The target is a DUF3168 domain-containing protein from Azospirillum doebereinerae.

Target sequence: MRLEAFQDRLHDAGLGTAGIDLFTYAMPSSAIEGVMLRATQTPTPINHEMPGYFPAGSFQLVVRAPDPDSGFTKVQACTVALDIRSETVGGYHVHHCRPRHLPLVSPQADGAGLEFAVTFDVNFSLD

Starting nanobody, numbered sequentially: QVQLQESGGGLVQAGGSLRLSCAASGNSYLLGLMGWYRQAPGKEREFVAAITINGLTIYADSVKGRFTISRDNAKNTVYLQMNSLKPEDTAVYYCASGFNKYWGQGTQVTVSS

Predicted starting complex, target first:
């Protein structure tokens, strides 16, 4: 699944600008603030009896923020923007996209701020 | 750079209503996600509500169903409609943007019983 289609949804909500503070797959290690969509470690299964249907897709939202208030507010806004039901997103029919869990919060490696992570479950079909 | 100016605070009886406004100016890139926070004397600042440029809204549990955030992008203004006010809503209300780098001066809301 190409994550750029979901990045456009965040951009349209005003939650970031691509190449400045909104990224897909990788975020610069120097970025202390920003929003990223990345692949999970769990590969999306292929069902060869139902080609083009992927009920168990996933991706991860990552937010870096300088403090808890801005981080929780931004991650929650992104989560609302990515809560999708029965919509076409890029080249995908998204049957649902929903957060799997509440945000995981950890300090950034250099101690400059916080990192927030939310995994999303995606049930989708190719068009 | 962003400048934020709150207005609409005041004294109101419990059960009453107030409408706060936040007039914003500056780089539109920094106005995508705007929010309201509040701080009562002797307490930590707490999140109240936020709104995205395309109208998606987020509320603290303590205000859901009573408060409504909205925005007018033509005026760069964000509103907080506060209904069914309680004494515990008494606080200074602040508007914020830009990953909470930019804050207004605050507007006092006092709810009497």
């Amino acid at each position: 699944m190409r994550l750029e289609a979901f990045q456009d949804r965040l951009h349209d909500a005003g939650l970031g600008t691509a190449g400045i503070d909104l990224f897909t797959y990788a975020m610069p290690s120097s970025a202390i603030e920003g929003v990223m969509l990345r692949a999970t470690q769990t590969p999306t299964p292929i069902n060869h009896e139902m080609p083009g249907y992927f009920p168990a897709g996933s991706f991860q939202l990552v937010v870096r923020a300088p403090d808890p208030d801005s981080g929780f507010t931004k991650v929650q806004a992104c989560t609302v923007a990515l809560d999708i039901r029965s919509e076409t997103v890029g080249g995908y029919h998204v049957h649902h996209c929903r957060p799997r869990h509440l945000p995981l919060v950890s300090p950034q490696a250099d101690g400059a701020g916080l990192e927030f992570a939310v995994t999303f479950d995606v049930n989708f079909s190719l068009d | 750079q962003v400048q934020l100016q709150e207005s609409g605070g005041g004294l109101v009886q419990a059960g009453g209503s107030l409408r706060l406004s936040c007039a914003a100016s500056g780089n539109s890139y920094l106005l995508g996600l705007m929010g309201w926070y509040r701080q009562a004397p002797g307490k930590e600042r707490e999140f109240v509500a936020a709104i995205t440029i395309n109208g998606l809204t987020i509320y603290a549990d303590s205000v859901k169903g009573r408060f409504t955030i909205s925005r007018d992008n033509a005026k760069n203004t964000v509103y907080l409609q506060m209904n069914s006010l309680k004494p515990e809503d008494t606080a200074v209300y602040y508007c914020a943007s830009g990953f909470n780098k930019y804050w207004g001066q605050g507007t006092q809301v006092t709810v009497s019983s």

Nothing here is measured in a lab; every structure and every verdict on an edit comes from computation.

What would you expect p.Ala50Phe to do to the strength of binding, if anything?

Result: Probably weaken it greatly. The binder's Ala50, in CDR2, only grazes target Thr73, and with phenylalanine no reliable bound structure emerges. The gap beside this helix may be too narrow for a ring. The starting design remains the parent, the best design so far.

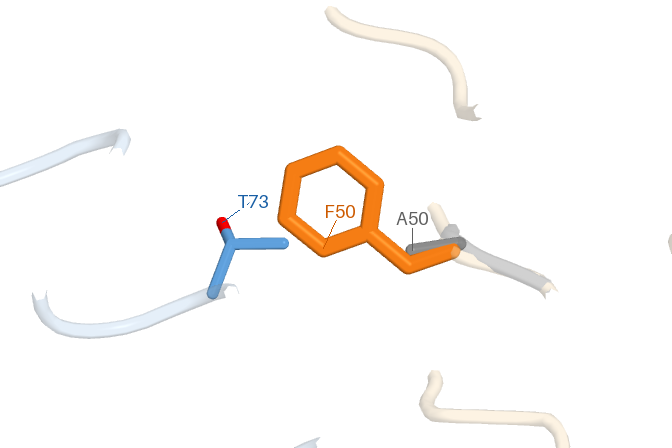
p.Ala50Phe overlaid on the parent's pose near target Thr73, with the old side chain gray, the new one orange and the target blue. Dashes in these pictures mark polar contacts in a single prediction; only those that persist from model to model count as bonds in the text.

Which direction does predicted affinity move with p.Asn54Phe?

Result: Sharply downward. Asn54, in the binder's CDR2, rests against target Ala13, whereas the variant cannot be placed with confidence. A large nonpolar ring presumably fits poorly where a compact amide sat.

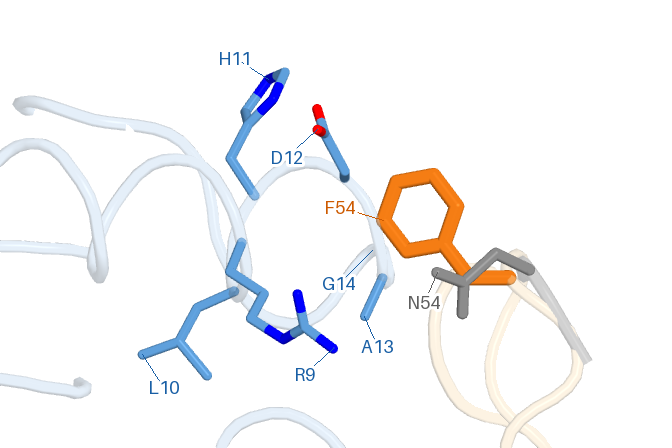
p.Asn54Phe overlaid on the parent's pose, beside target Asp12, Ala13 and Gly14.

Is p.Tyr59Ser likely to make the binder stickier toward the target?

Result: Yes, likely stickier. Neither tyrosine nor serine at this CDR2 position keeps a lasting hold on the target, so contacts do not explain the gain. This variant becomes the parent.

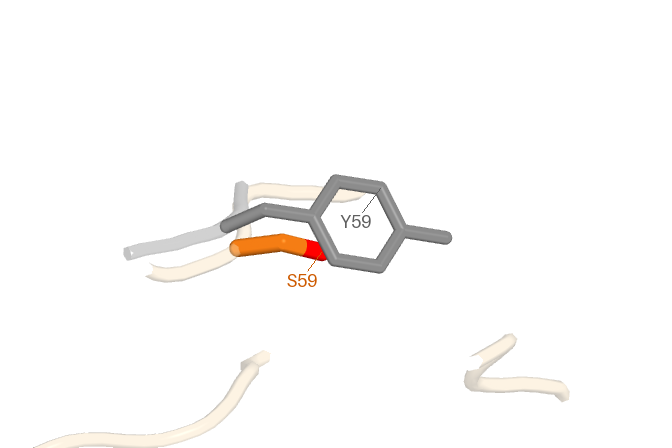
p.Tyr59Ser, with no target residue near enough to draw.

How would you expect p.Thr52Arg to affect binding?

Result: Probably weaken it severely. The binder's Thr52, in CDR2, nestles against target Ala13 and Leu15. Arginine yields no dependable complex, perhaps because a long, charged chain suits this small nonpolar patch badly.

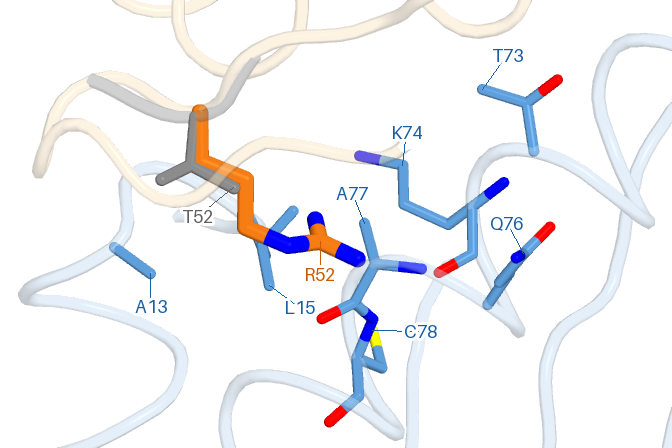
p.Thr52Arg overlaid on the parent's pose, among target Ala13, Leu15 and Ala77.

Which way does predicted affinity go with p.Asn100Gly?

Result: Far downward. The binder's Asn100, in CDR3, leans on target Ser70, but glycine makes no stable contact. Binder Phe99 also loses target Glu33 and Ala65, and binder Ile53 loses Gly14. Glycine's flexibility may unsettle the loop that positions Phe99.

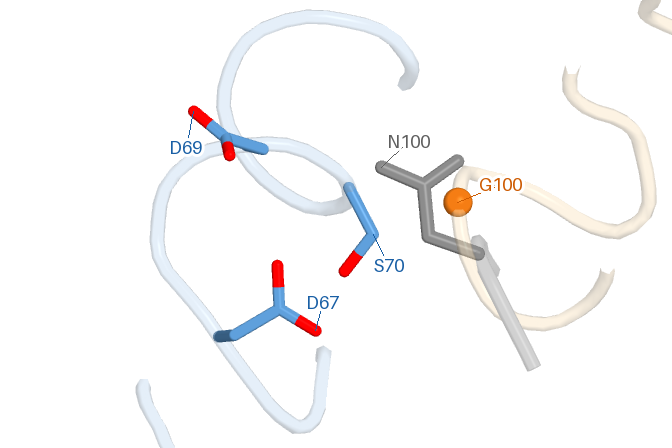
p.Asn100Gly near target Asp67, Asp69 and Ser70.

Is p.Phe99His likely to make the binder stickier?

Result: No, likely much less sticky. Phe99, in the binder's CDR3, lies against target Glu33, Gly34, Ala65, Pro66, Ser70 and Lys74. With histidine, the binding arrangement becomes uncertain. Its smaller, more polar ring probably fills this site less well.

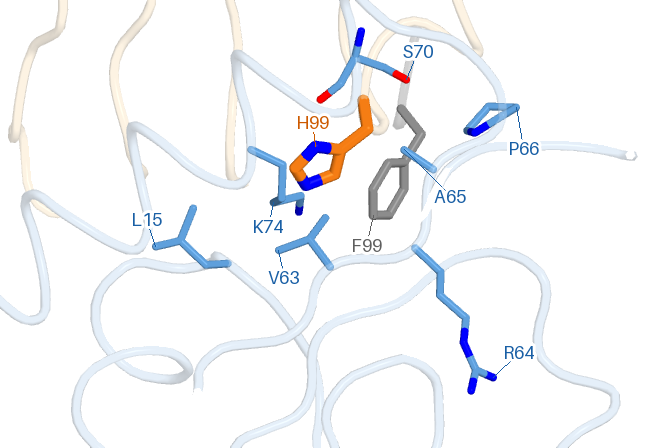
p.Phe99His overlaid on the parent's pose, near target Ala65, Pro66, Ser70 and Lys74.

What do you expect p.Ile53His to do to binding strength?

Result: Probably next to nothing. Histidine gives up the binder Ile53's packing against target Ala13 and Gly14 but retains its backbone-to-backbone hydrogen bond with Ala13. The main chain seems to matter more than the side chain at this CDR2 position. The parent keeps isoleucine.

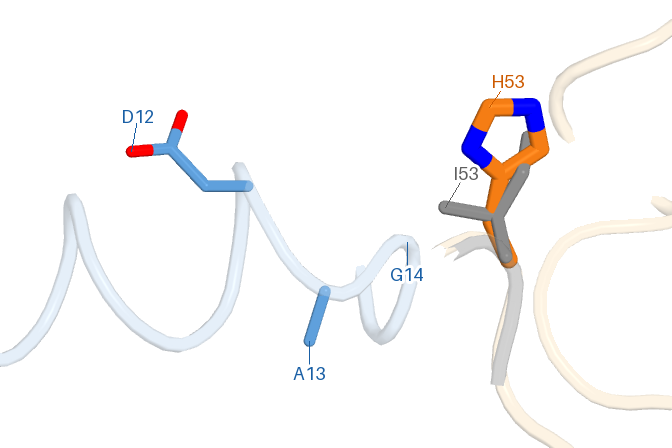
p.Ile53His beside target Asp12, Ala13 and Gly14.

In which direction does p.Lys101Pro shift computed affinity?

Result: Steeply downward. The binder's Lys101 forms a salt bridge with target Glu33, and the proline variant finds no convincing position. Proline both removes the charge and constrains the CDR3 backbone, so either could be responsible.

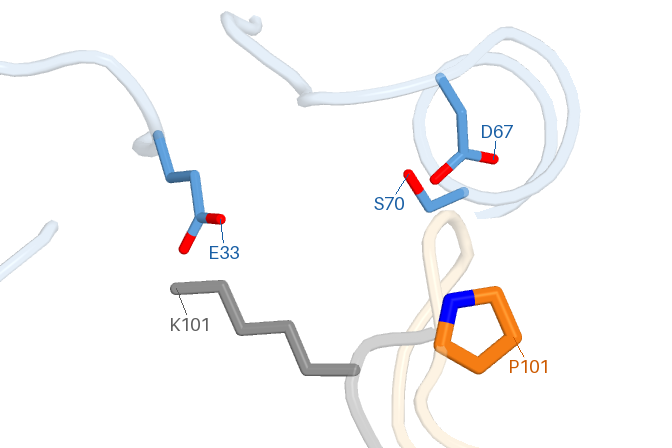
p.Lys101Pro overlaid on the parent's pose, near target Glu33, Asp67 and Ser70.

Should we expect a stickier binder from p.Phe99Trp?

Result: Yes, likely stickier. Like phenylalanine, the binder's Trp99 touches target Glu33, Gly34, Ala65 and Lys74. It trades Pro66 and Ser70 for the strand residues Val35 and Val63, and adds a hydrogen bond to Asp21. Tryptophan offers a broad nonpolar face together with an NH donor; since histidine can also donate yet fares poorly, ring size probably matters. The new parent carries both Ser59 and Trp99.

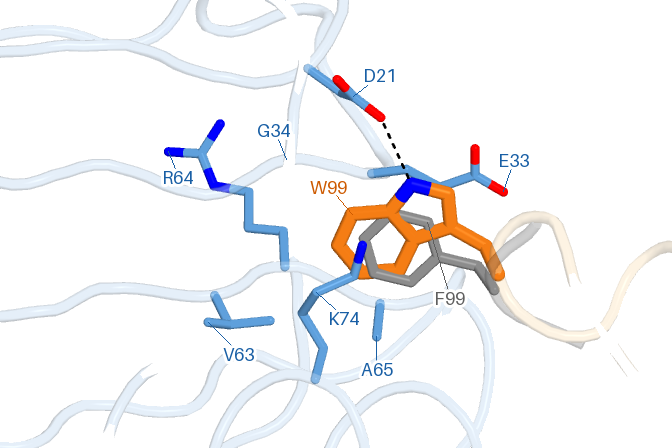
p.Phe99Trp among target Asp21, Glu33, Gly34, Val63, Ala65 and Lys74.

What effect on binding would you anticipate from p.Thr52Leu?

Result: Probably a large loss. Replacing the binder's threonine against target Ala13 and Leu15 leaves no trustworthy complex. Leucine is nonpolar like those neighbors, so charge alone cannot explain this position's intolerance. Extra bulk or the loss of threonine's hydroxyl might.

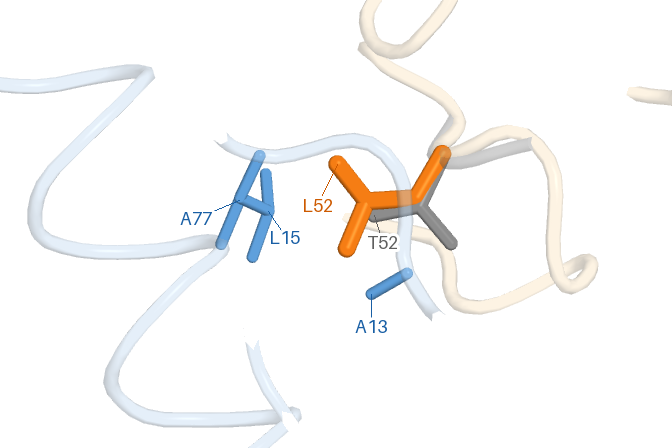
p.Thr52Leu overlaid on the parent's pose, near target Ala13, Leu15 and Ala77.

Where does predicted affinity move with p.Tyr29Trp?

Result: A long way down. Tyr29, in the binder's CDR1, merely brushes target Thr17, yet the tryptophan variant has no well-defined bound position. So faint a contact does not account for so large a loss.

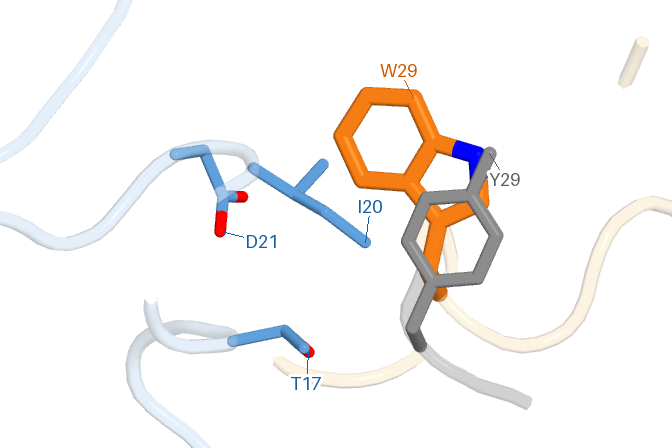
p.Tyr29Trp near target Thr17, Ile20 and Asp21.

Is the binder likely to be stickier with p.Asn54Tyr?

Result: No, likely far less sticky. The binder's Asn54 sits against target Ala13, and tyrosine, like phenylalanine, gives no credible complex. Adding a hydroxyl does not rescue the ring, which suggests that bulk or the missing amide is the problem.

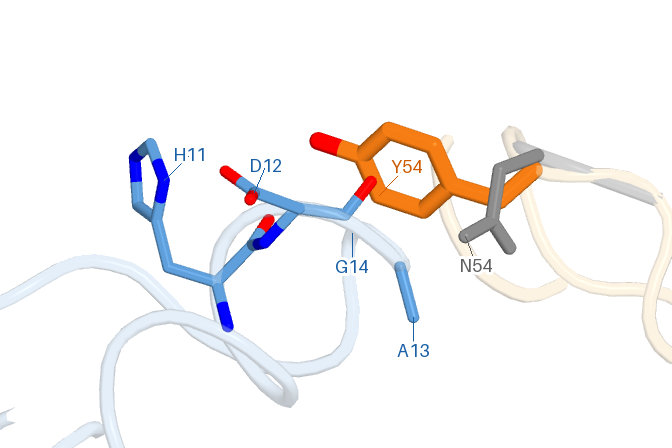
p.Asn54Tyr overlaid on the parent's pose, beside target His11, Asp12, Ala13 and Gly14.

What would you expect of binding after p.Leu33Tyr?

Result: Probably much weaker binding. The binder's Leu33, in CDR1, tucks between target Leu15 and the helix residues Thr73, Lys74 and Ala77. With tyrosine, the binder's placement is unresolved. A longer, rigid ring with a polar tip plausibly overfills a hollow that suits leucine.

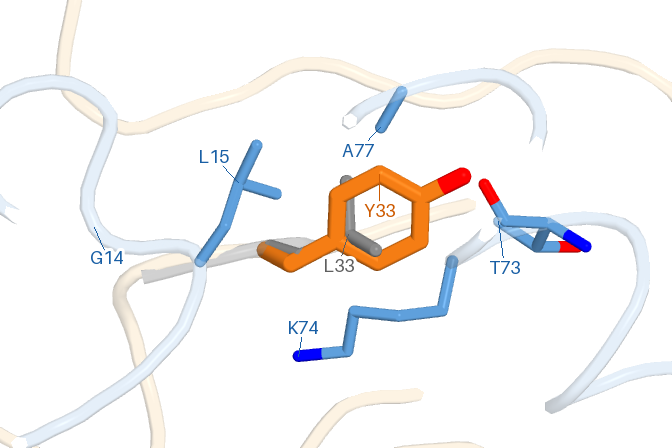
p.Leu33Tyr overlaid on the parent's pose, among target Leu15, Thr73, Lys74 and Ala77.

Which direction does modelled affinity take with p.Gly32Gln?

Result: Downward. The binder's Gly32, in CDR1, skims target Ala13 and Gly14, while glutamine skims Gly14, Gly16 and Thr17. Binder Thr52 gains contact with target Gly14 and a hydrogen bond to the Ala13 backbone, and binder Asn54 gains one to the Asp12 backbone. However, binder Leu33 loses target Leu15, Thr73 and Ala77. That nonpolar packing appears to be worth more than the new bonds.

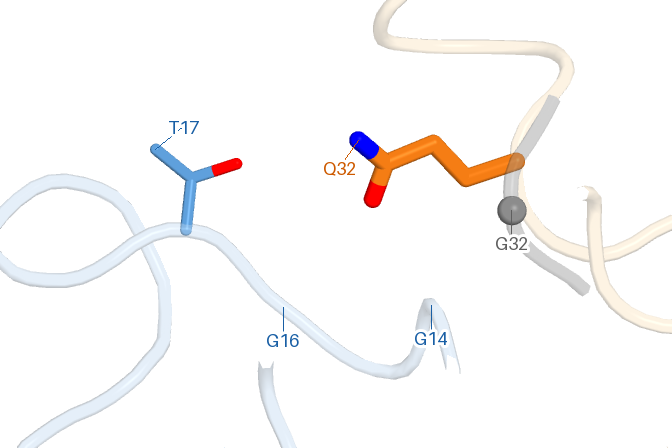
p.Gly32Gln beside target Gly14, Gly16 and Thr17.

Is p.Ile58Ser likely to make the binder stickier toward the target?

Result: No, likely considerably less sticky. Ile58, in the binder's CDR2, covers target Gln76 and Ala77, and the serine variant cannot be reliably positioned. A small polar side chain probably leaves this helix face poorly covered.

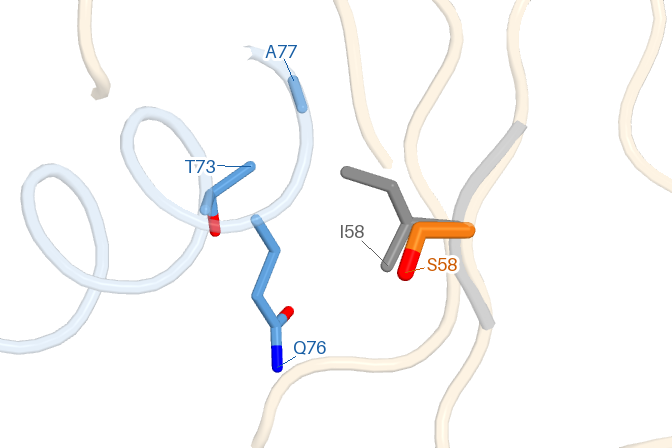
p.Ile58Ser overlaid on the parent's pose, near target Thr73, Gln76 and Ala77.

How do you expect p.Thr52Lys to change binding, if at all?

Result: Probably weaken it greatly. Exchanging the binder's threonine beside target Ala13 and Leu15 again produces no clear bound structure. Lysine, arginine and leucine are all larger than threonine, so limited room is a plausible shared cause.

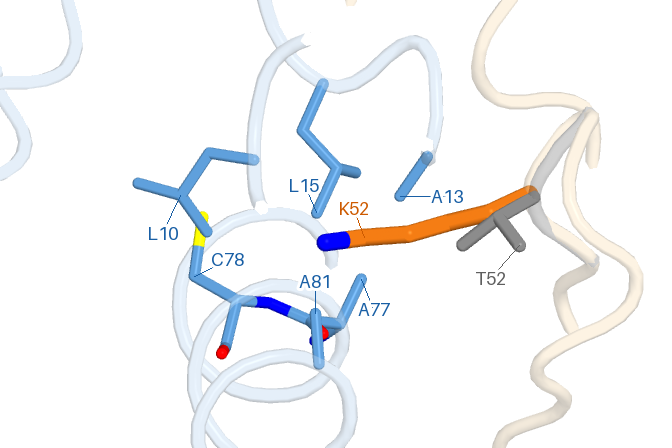
p.Thr52Lys overlaid on the parent's pose, among target Ala13, Leu15, Ala77 and Ala81.

The best design overall is p.Tyr59Ser/p.Phe99Trp, which has a confidently modelled interface and is predicted to bind better than the starting nanobody.

Final sequence: QVQLQESGGGLVQAGGSLRLSCAASGNSYLLGLMGWYRQAPGKEREFVAAITINGLTISADSVKGRFTISRDNAKNTVYLQMNSLKPEDTAVYYCASGWNKYWGQGTQVTVSS

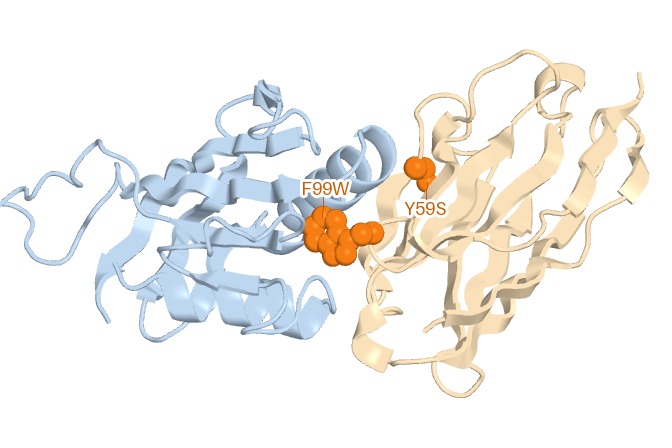
The final complex, with the target pale blue, the binder pale orange and the changed side chains as orange spheres.

For this target, the predictions favor a large aromatic at binder position 99, with tryptophan the best tried, reaching target Val35, Val63 and Asp21. Beside it, they favor keeping Asn100 against target Ser70 and Lys101 paired with target Glu33. Serine is preferred to tyrosine at binder position 59, for reasons the contacts leave open.

The target helix spanning Asp69 to Ala81 appears to want well-fitted aliphatic side chains, supplied by binder Leu33 and Ile58. Binder Leu56 and the framework's Phe47 also cover this helix, Tyr37 hydrogen-bonds to it, and Arg45 forms a salt bridge with its Asp69, although none of these is tested by an edit. Around target Ala13, the predictions favor compact residues at binder positions 32, 52 and 54, while position 53 accepts histidine with its backbone hydrogen bond intact.

The binder changes to avoid, by these predictions, are added bulk at 29, 32, 33, 50, 52 or 54, serine at 58, histidine at 99, glycine at 100 and proline at 101.